# Shaping a minibinder for the UPF0235 protein ENO80_14580

The target is the bacterial UPF0235 protein ENO80_14580, or possibly one domain of it. The site spans several strands and their neighbouring loops, and the binder is a 64-residue miniprotein with three helices.

Target sequence: MSQWYLKVRLTPRAGRNEVESWDGETLRVRVTAPPAEGQANKACRELLSKALDIPKSAIVLVQGAHSRDKVFRIEQGEPDIVGRFRRQ

Starting binder: QRRERARFERFERLLRELRELLSEAEWSAFMRSFTAMNFSADPEKFLREVKRVAEKAAAKRAAQ

The two are predicted to dock like this:
């Protein structure tokens, strides 16, 4: 079973849903959803699923439910798939 | 695989415990210094670092 962790800094209530950047350690993600009641977290997971081409079921929020600084467990792929967001 | 799963479970348990000890500001600072990728490279060193941060936070609160 292949697992790795992804650090995400999430900005809720943004102007659009987007994976903003990767600095080599943290993926910056923006979602339009508000932070309340897990809405931003759900939107983040859906966006990660699409952006990384990984099923939603393989993306588990393990810590940071009430924080902008989050840790997700990714149950598929390799960590280097996020490298495509490093370029400008 | 069984040994690796146990390490992932231990890591996630420690993160949960740490989140309960830290204020939001402290959590943000920890997350800026903590590297999730280091777990894949050297899980035991990574776990020691998390434990050290938790112990420092607990000691700080005991001194108040």
């Amino acid at each position: 079973m292949s697992q790795w962790y992804l650090k995400v800094r999430l900005t809720p209530r943004a102007g659009r849903n987007e994976v903003e950047s990767w600095d080599g350690e943290t993926l910056r993600v923006r979602v339009t959803a508000p932070p309340a009641e897990g809405q931003a977290n759900k939107a983040c997971r859906e966006l990660l699923s699409k952006a990384l081409d990984i099923p939603k079921s393989a993306i588990v929020l393990v810590q940071g439910a009430h924080s902008r600084d989050k840790v997700f467990r990714i149950e598929q792929g390799e960590p280097d798939i996020v490298g495509r967001f490093r370029r400008q | 695989q069984r040994r690796e799963r146990a390490r992932f479970e231990r890591f996630e348990r420690l993160l949960r415990e740490l989140r309960e000890l830290l204020s939001e500001a402290e959590w943000s600072a920890f997350m800026r210094s903590f590297t999730a990728m280091n777990f894949s490279a050297d899980p035991e060193k990574f776990l020691r670092e998390v434990k050290r941060v938790a112990e420092k936070a607990a000691a700080k609160r005991a001194a108040q």

The target's strands present Y5, K7, V62, Q63, D69, V71 and R73, while its loops supply Q3, E25 and S67. However plausible they look, all structures and binding effects here are computed, not measured. Each variant is made from the baseline, the best design so far, and compared with it.

## 1. F8R

Problem: What does F8R do in the binder's first helix?

Solution: Predicted binding is much weaker. F8 rests against target Q3 and Y5, with a backbone hydrogen bond to Y5, whereas the variant cannot be placed reliably. A charged side chain probably suits this aromatic neighbour poorly.

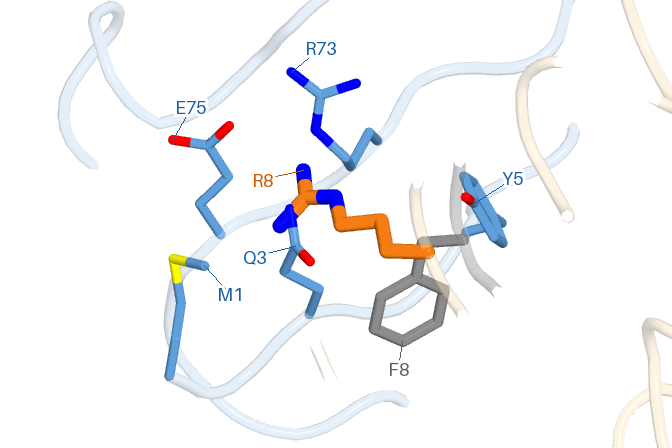
F8R overlaid on the baseline pose, with the old side chain gray, the new one orange, and target M1, Q3, Y5, R73 and E75 blue. In every panel, a dashed line is a polar contact in that particular model; the text counts only contacts that most of the models share.

## 2. Q1F and F34D

Problem: What if Q1F, at the binder's tip, comes with F34D, in the loop after helix 2?

Solution: The predicted effect is strongly negative, and no dependable complex emerges. Q1 only grazes target M1, while the backbone of F34 hydrogen-bonds to target K7. That makes F34D the likelier cause, though neither change is isolated.

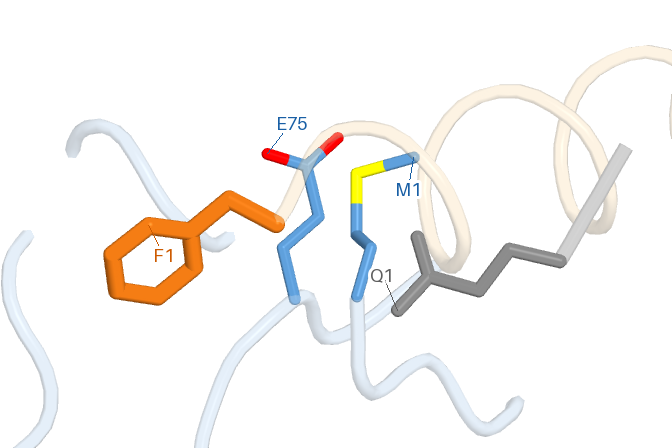
Q1F overlaid on the baseline pose, near target M1 and E75.

## 3. F8M

Problem: How does F8M fare in helix 1?

Solution: Predicted binding is stronger, and this variant becomes the baseline. M8 keeps the contacts with target Q3 and Y5, including the backbone hydrogen bond, and also reaches R73. Methionine may fit because it is more flexible than phenylalanine without placing a positive charge near R73, as arginine would.

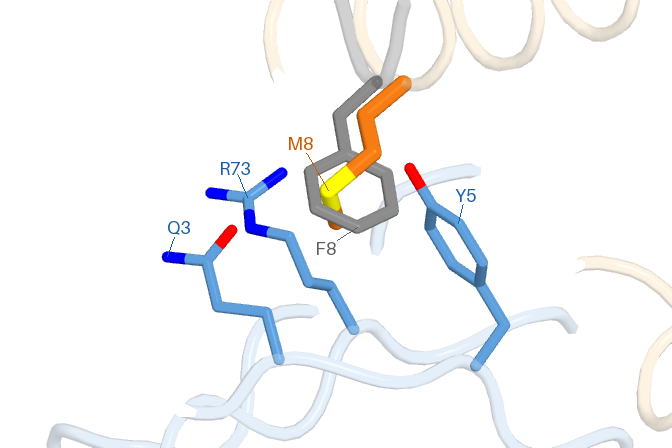
F8M beside target Q3, Y5 and R73.

## 4. A36V and A54I

Problem: What comes of enlarging two binder alanines, with A36V in the loop and A54I in helix 3?

Solution: The pair is predicted to improve binding, and both are carried forward. A36 touches target K7 and makes a backbone hydrogen bond to E25; V36 loses that bond but lies against both Y5 and K7. Position 54 has no lasting target contact either way. Broader packing or a steadier binder fold could be responsible, so neither change gets sole credit.

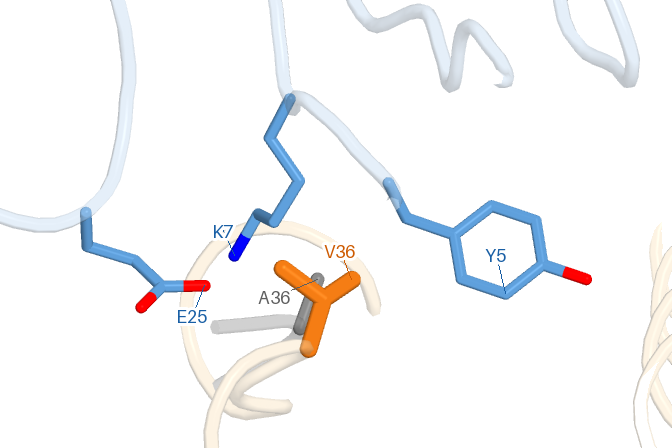
A36V with target Y5, K7 and E25.

## 5. S28W

Problem: What follows from S28W in helix 2?

Solution: Predicted binding is far weaker. The hydroxyl of S28 hydrogen-bonds to target D69, and with tryptophan the binder finds no convincing position. The large ring probably removes that bond and crowds a close approach.

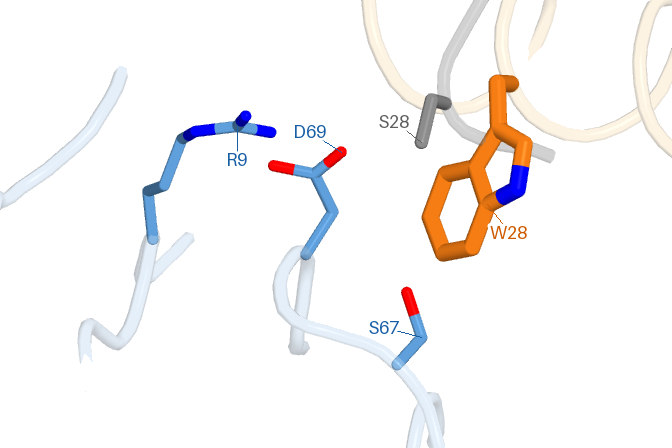
S28W near target R9, S67 and D69.

## 6. L15K and F34H

Problem: How does the design respond to L15K in helix 1 plus F34H in the loop?

Solution: Together they are predicted to impair binding severely, leaving the binding mode uncertain. L15 sits against target Q63 and V71, where lysine's charge may be costly to bury. Histidine could also unsettle the backbone bond from position 34 to target K7; the two effects cannot be separated.

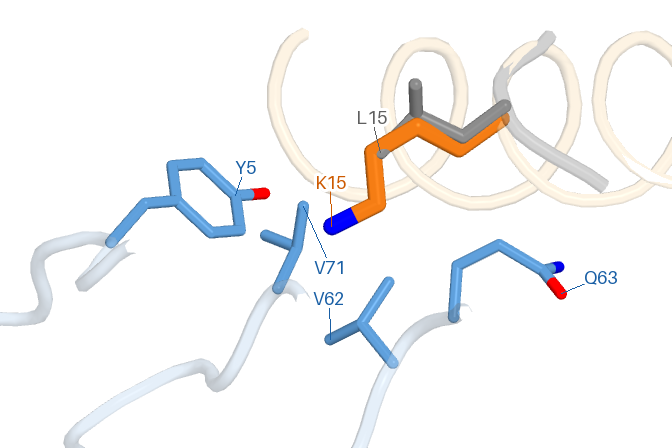
L15K overlaid on the baseline pose, with target Y5, V62, Q63 and V71.

## 7. S28D

Problem: What about S28D, a small acid in helix 2?

Solution: The predicted effect is strongly negative. The hydrogen bond to target D69 gives way to two neighbouring negative charges. Binder L15 gains a backbone bond to target Q63 but leaves V71, binder R19 loses Q63, and binder E24 loses its bond to S67. Repulsion seems to shift the wider interface.

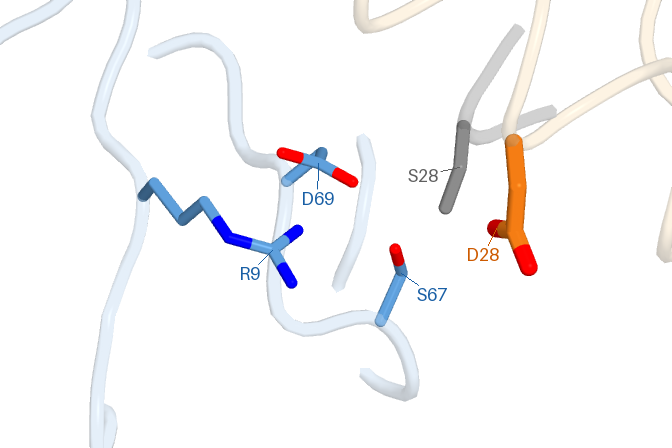
S28D near target R9, S67 and D69.

## 8. E12R

Problem: What happens when E12R reverses a charge in helix 1?

Solution: Predicted binding becomes much weaker, with no trustworthy placement. E12 hydrogen-bonds to target Y5, forms a salt bridge with R73, and nestles against both and V62. Arginine presumably turns the attraction to R73 into repulsion.

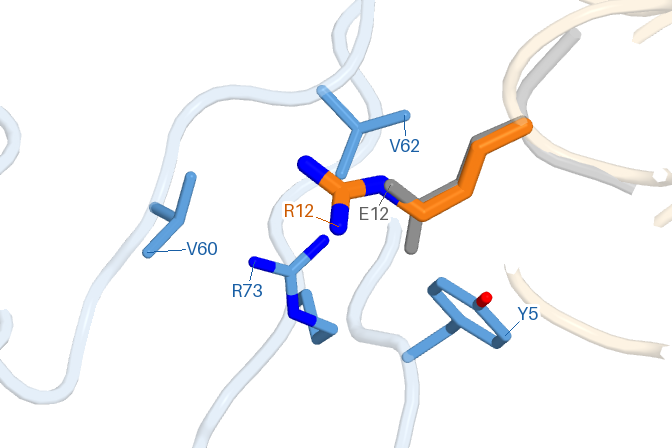
E12R overlaid on the baseline pose, with target Y5, V60, V62 and R73.

## 9. E12T

Problem: How does a neutral, polar change, E12T, compare with the baseline?

Solution: It is predicted to impair binding greatly, and the complex is again ill defined. Threonine cannot form the salt bridge with target R73, and its hydroxyl probably falls short of Y5. Avoiding repulsion appears insufficient.

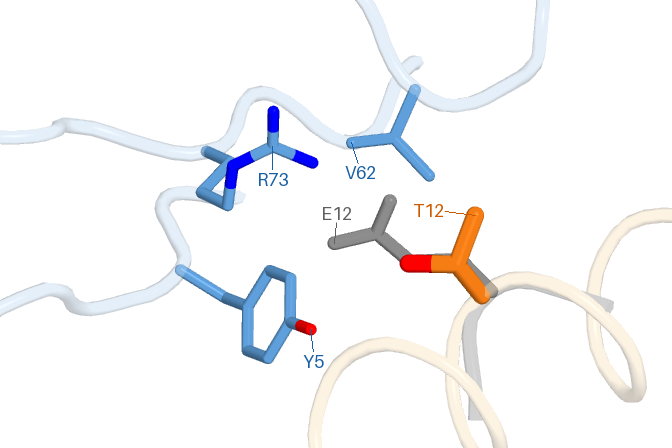
E12T overlaid on the baseline pose, with target Y5, V62 and R73.

## 10. E12A

Problem: And what does E12A do at the same position?

Solution: Predicted binding is far weaker, without a settled arrangement. Alanine suits helices well, so the likely cause shared by all three replacements is the loss of glutamate's bonds to target Y5 and R73.

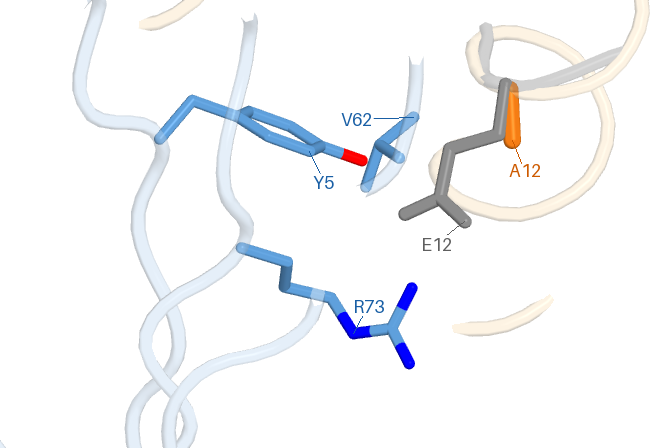
E12A overlaid on the baseline pose, with target Y5, V62 and R73.

## 11. E24W

Problem: What results when E24W trades an acid for an aromatic ring in helix 2?

Solution: The predicted effect is sharply negative, and the binder's position becomes unreliable. Although E24 lies near the like charge of target D69, it touches and hydrogen-bonds to S67. Losing that bond, perhaps with added crowding, seems to outweigh any relief from repulsion.

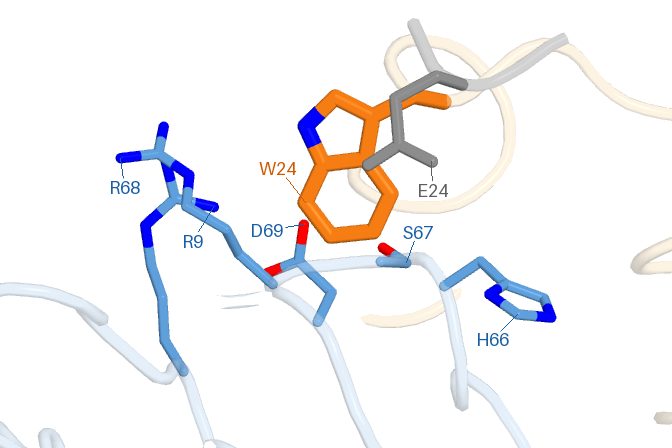
E24W overlaid on the baseline pose, with target R9, H66, S67, R68 and D69.

## 12. E24T and M37V

Problem: Where does E24T in helix 2 lead when paired with M37V in the loop?

Solution: Predicted binding is weaker. T24 holds no steady contact, giving up the bond to target S67. V37 leans on target W22, whereas M37 only brushes E25 and E78. The lost bond is a plausible cause, but M37V may contribute.

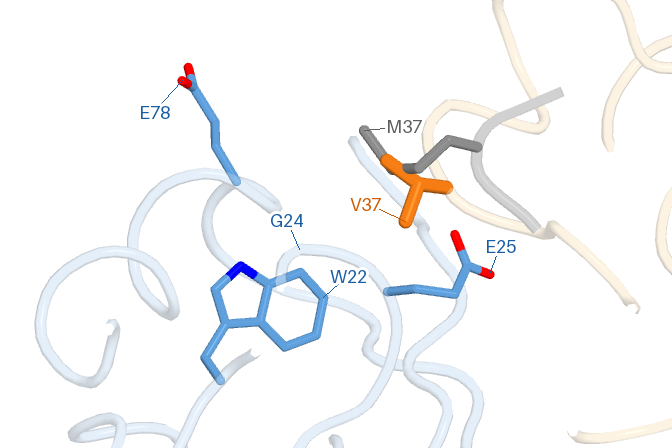
M37V among target W22, G24, E25 and E78.

## 13. T35S

Problem: What does removing a methyl group from the binder's loop, through T35S, do?

Solution: The predicted effect is positive, and T35S joins the baseline. T35 simply rests against target E25, while S35 hydrogen-bonds to it. Without the methyl, the hydroxyl may turn more freely toward the carboxylate.

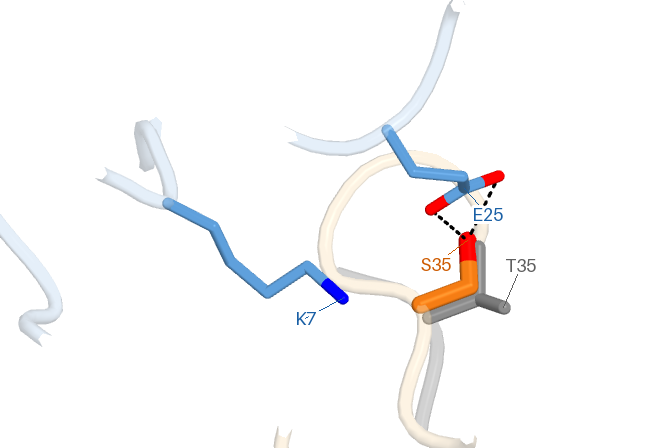
T35S beside target K7 and E25.

## 14. E4Y

Problem: How does E4Y, early in helix 1, affect the design?

Solution: Predicted binding is essentially unchanged, so the baseline keeps E4. Glutamate only skims target Q3; tyrosine meets M1 and hydrogen-bonds to the Q3 backbone. Contacts at a possibly mobile end of the target may be worth little.

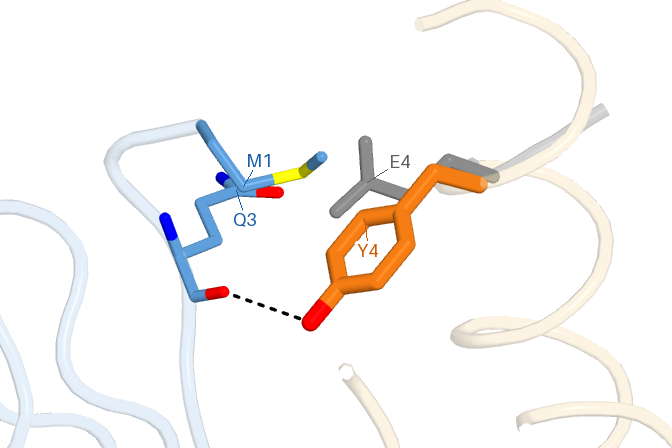
E4Y with target M1 and Q3.

## 15. L47I

Problem: What is the effect of L47I in helix 3?

Solution: It is predicted to improve binding and is carried forward. Neither side chain keeps contact with the target, and binder L15 even loses its packing against target Q63. The contacts do not explain this gain.

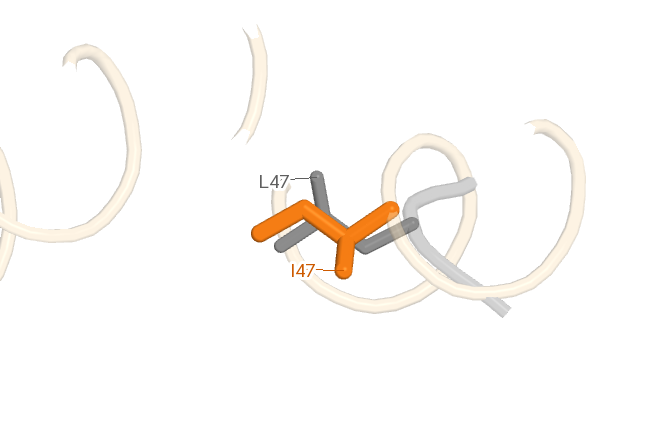
L47I, with no target residue near enough to be drawn.

## 16. F34L

Problem: How does the loop take F34L, a swap between hydrophobic residues?

Solution: Predicted binding is weaker. The backbone bond to target K7 survives, but binder V36 loses a contact with target L6. The phenyl ring may help shape the loop, an idea consistent with the paired variants carrying F34D and F34H.

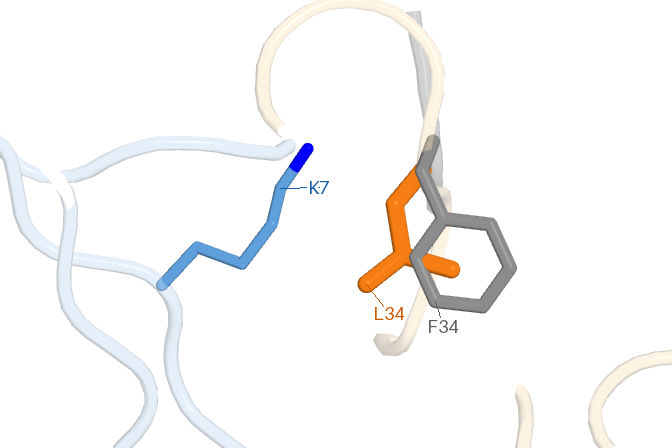
F34L beside target K7.

## 17. E24N and F39W

Problem: What happens with E24N in helix 2 and F39W in the loop?

Solution: This pair is predicted to impair binding and is not kept. N24 loses the hold on target S67, while W39 meets target Y5 as F39 does. The lost bond echoes E24T, although a cost from the larger ring cannot be excluded.

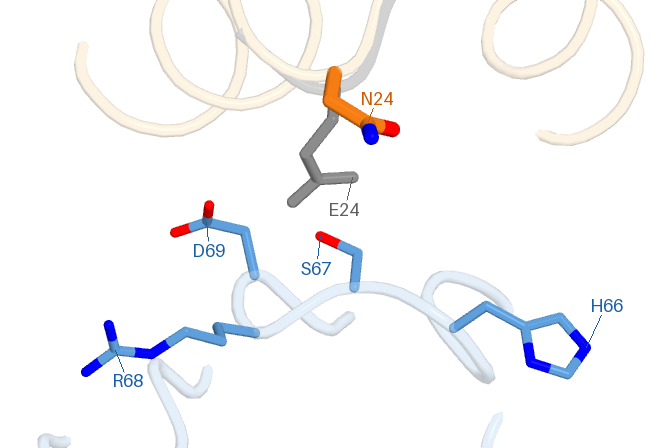
E24N near target H66, S67, R68 and D69.

## What the target wants

The best design is variant 15, which carries F8M, T35S, A36V, L47I and A54I. Its predicted binding is much stronger than the starting binder's, and its interface is modelled with confidence.

Final binder: QRRERARMERFERLLRELRELLSEAEWSAFMRSFSVMNFSADPEKFIREVKRVIEKAAAKRAAQ

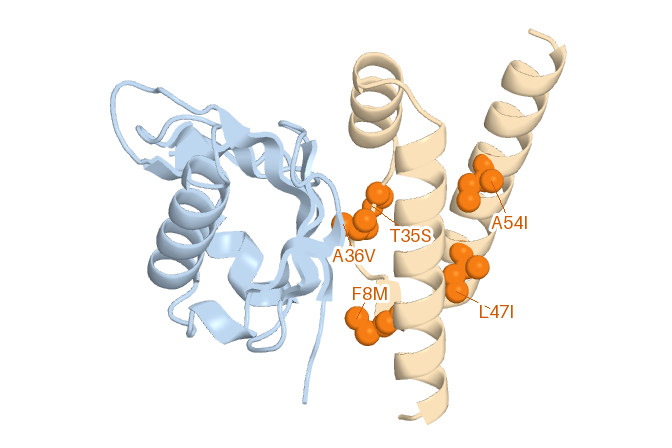
The final complex, with the target pale blue, the binder pale orange, and side chains that differ from the start as orange spheres.

The predictions favor hydrophobic side chains around target Y5, supplied by binder M8, F11, V36 and F39, along with glutamate at binder position 12 to link Y5 and R73. Binder L15 and M31 cover target V71, binder R19 and W27 lie against Q63, and the backbones of M31 and F34 bond to K7, with phenylalanine preferred at 34.

For the other polar contacts, they favor glutamate at binder position 24, facing target S67, and small serine hydroxyls at 28 and 35, facing target D69 and E25. They disfavor positive charge at 8, reversing or removing the charge at 12, tryptophan at 24 or 28, and an acid at 28. Less certainly, since the evidence comes from paired changes, they also argue against charges at 15 and 34.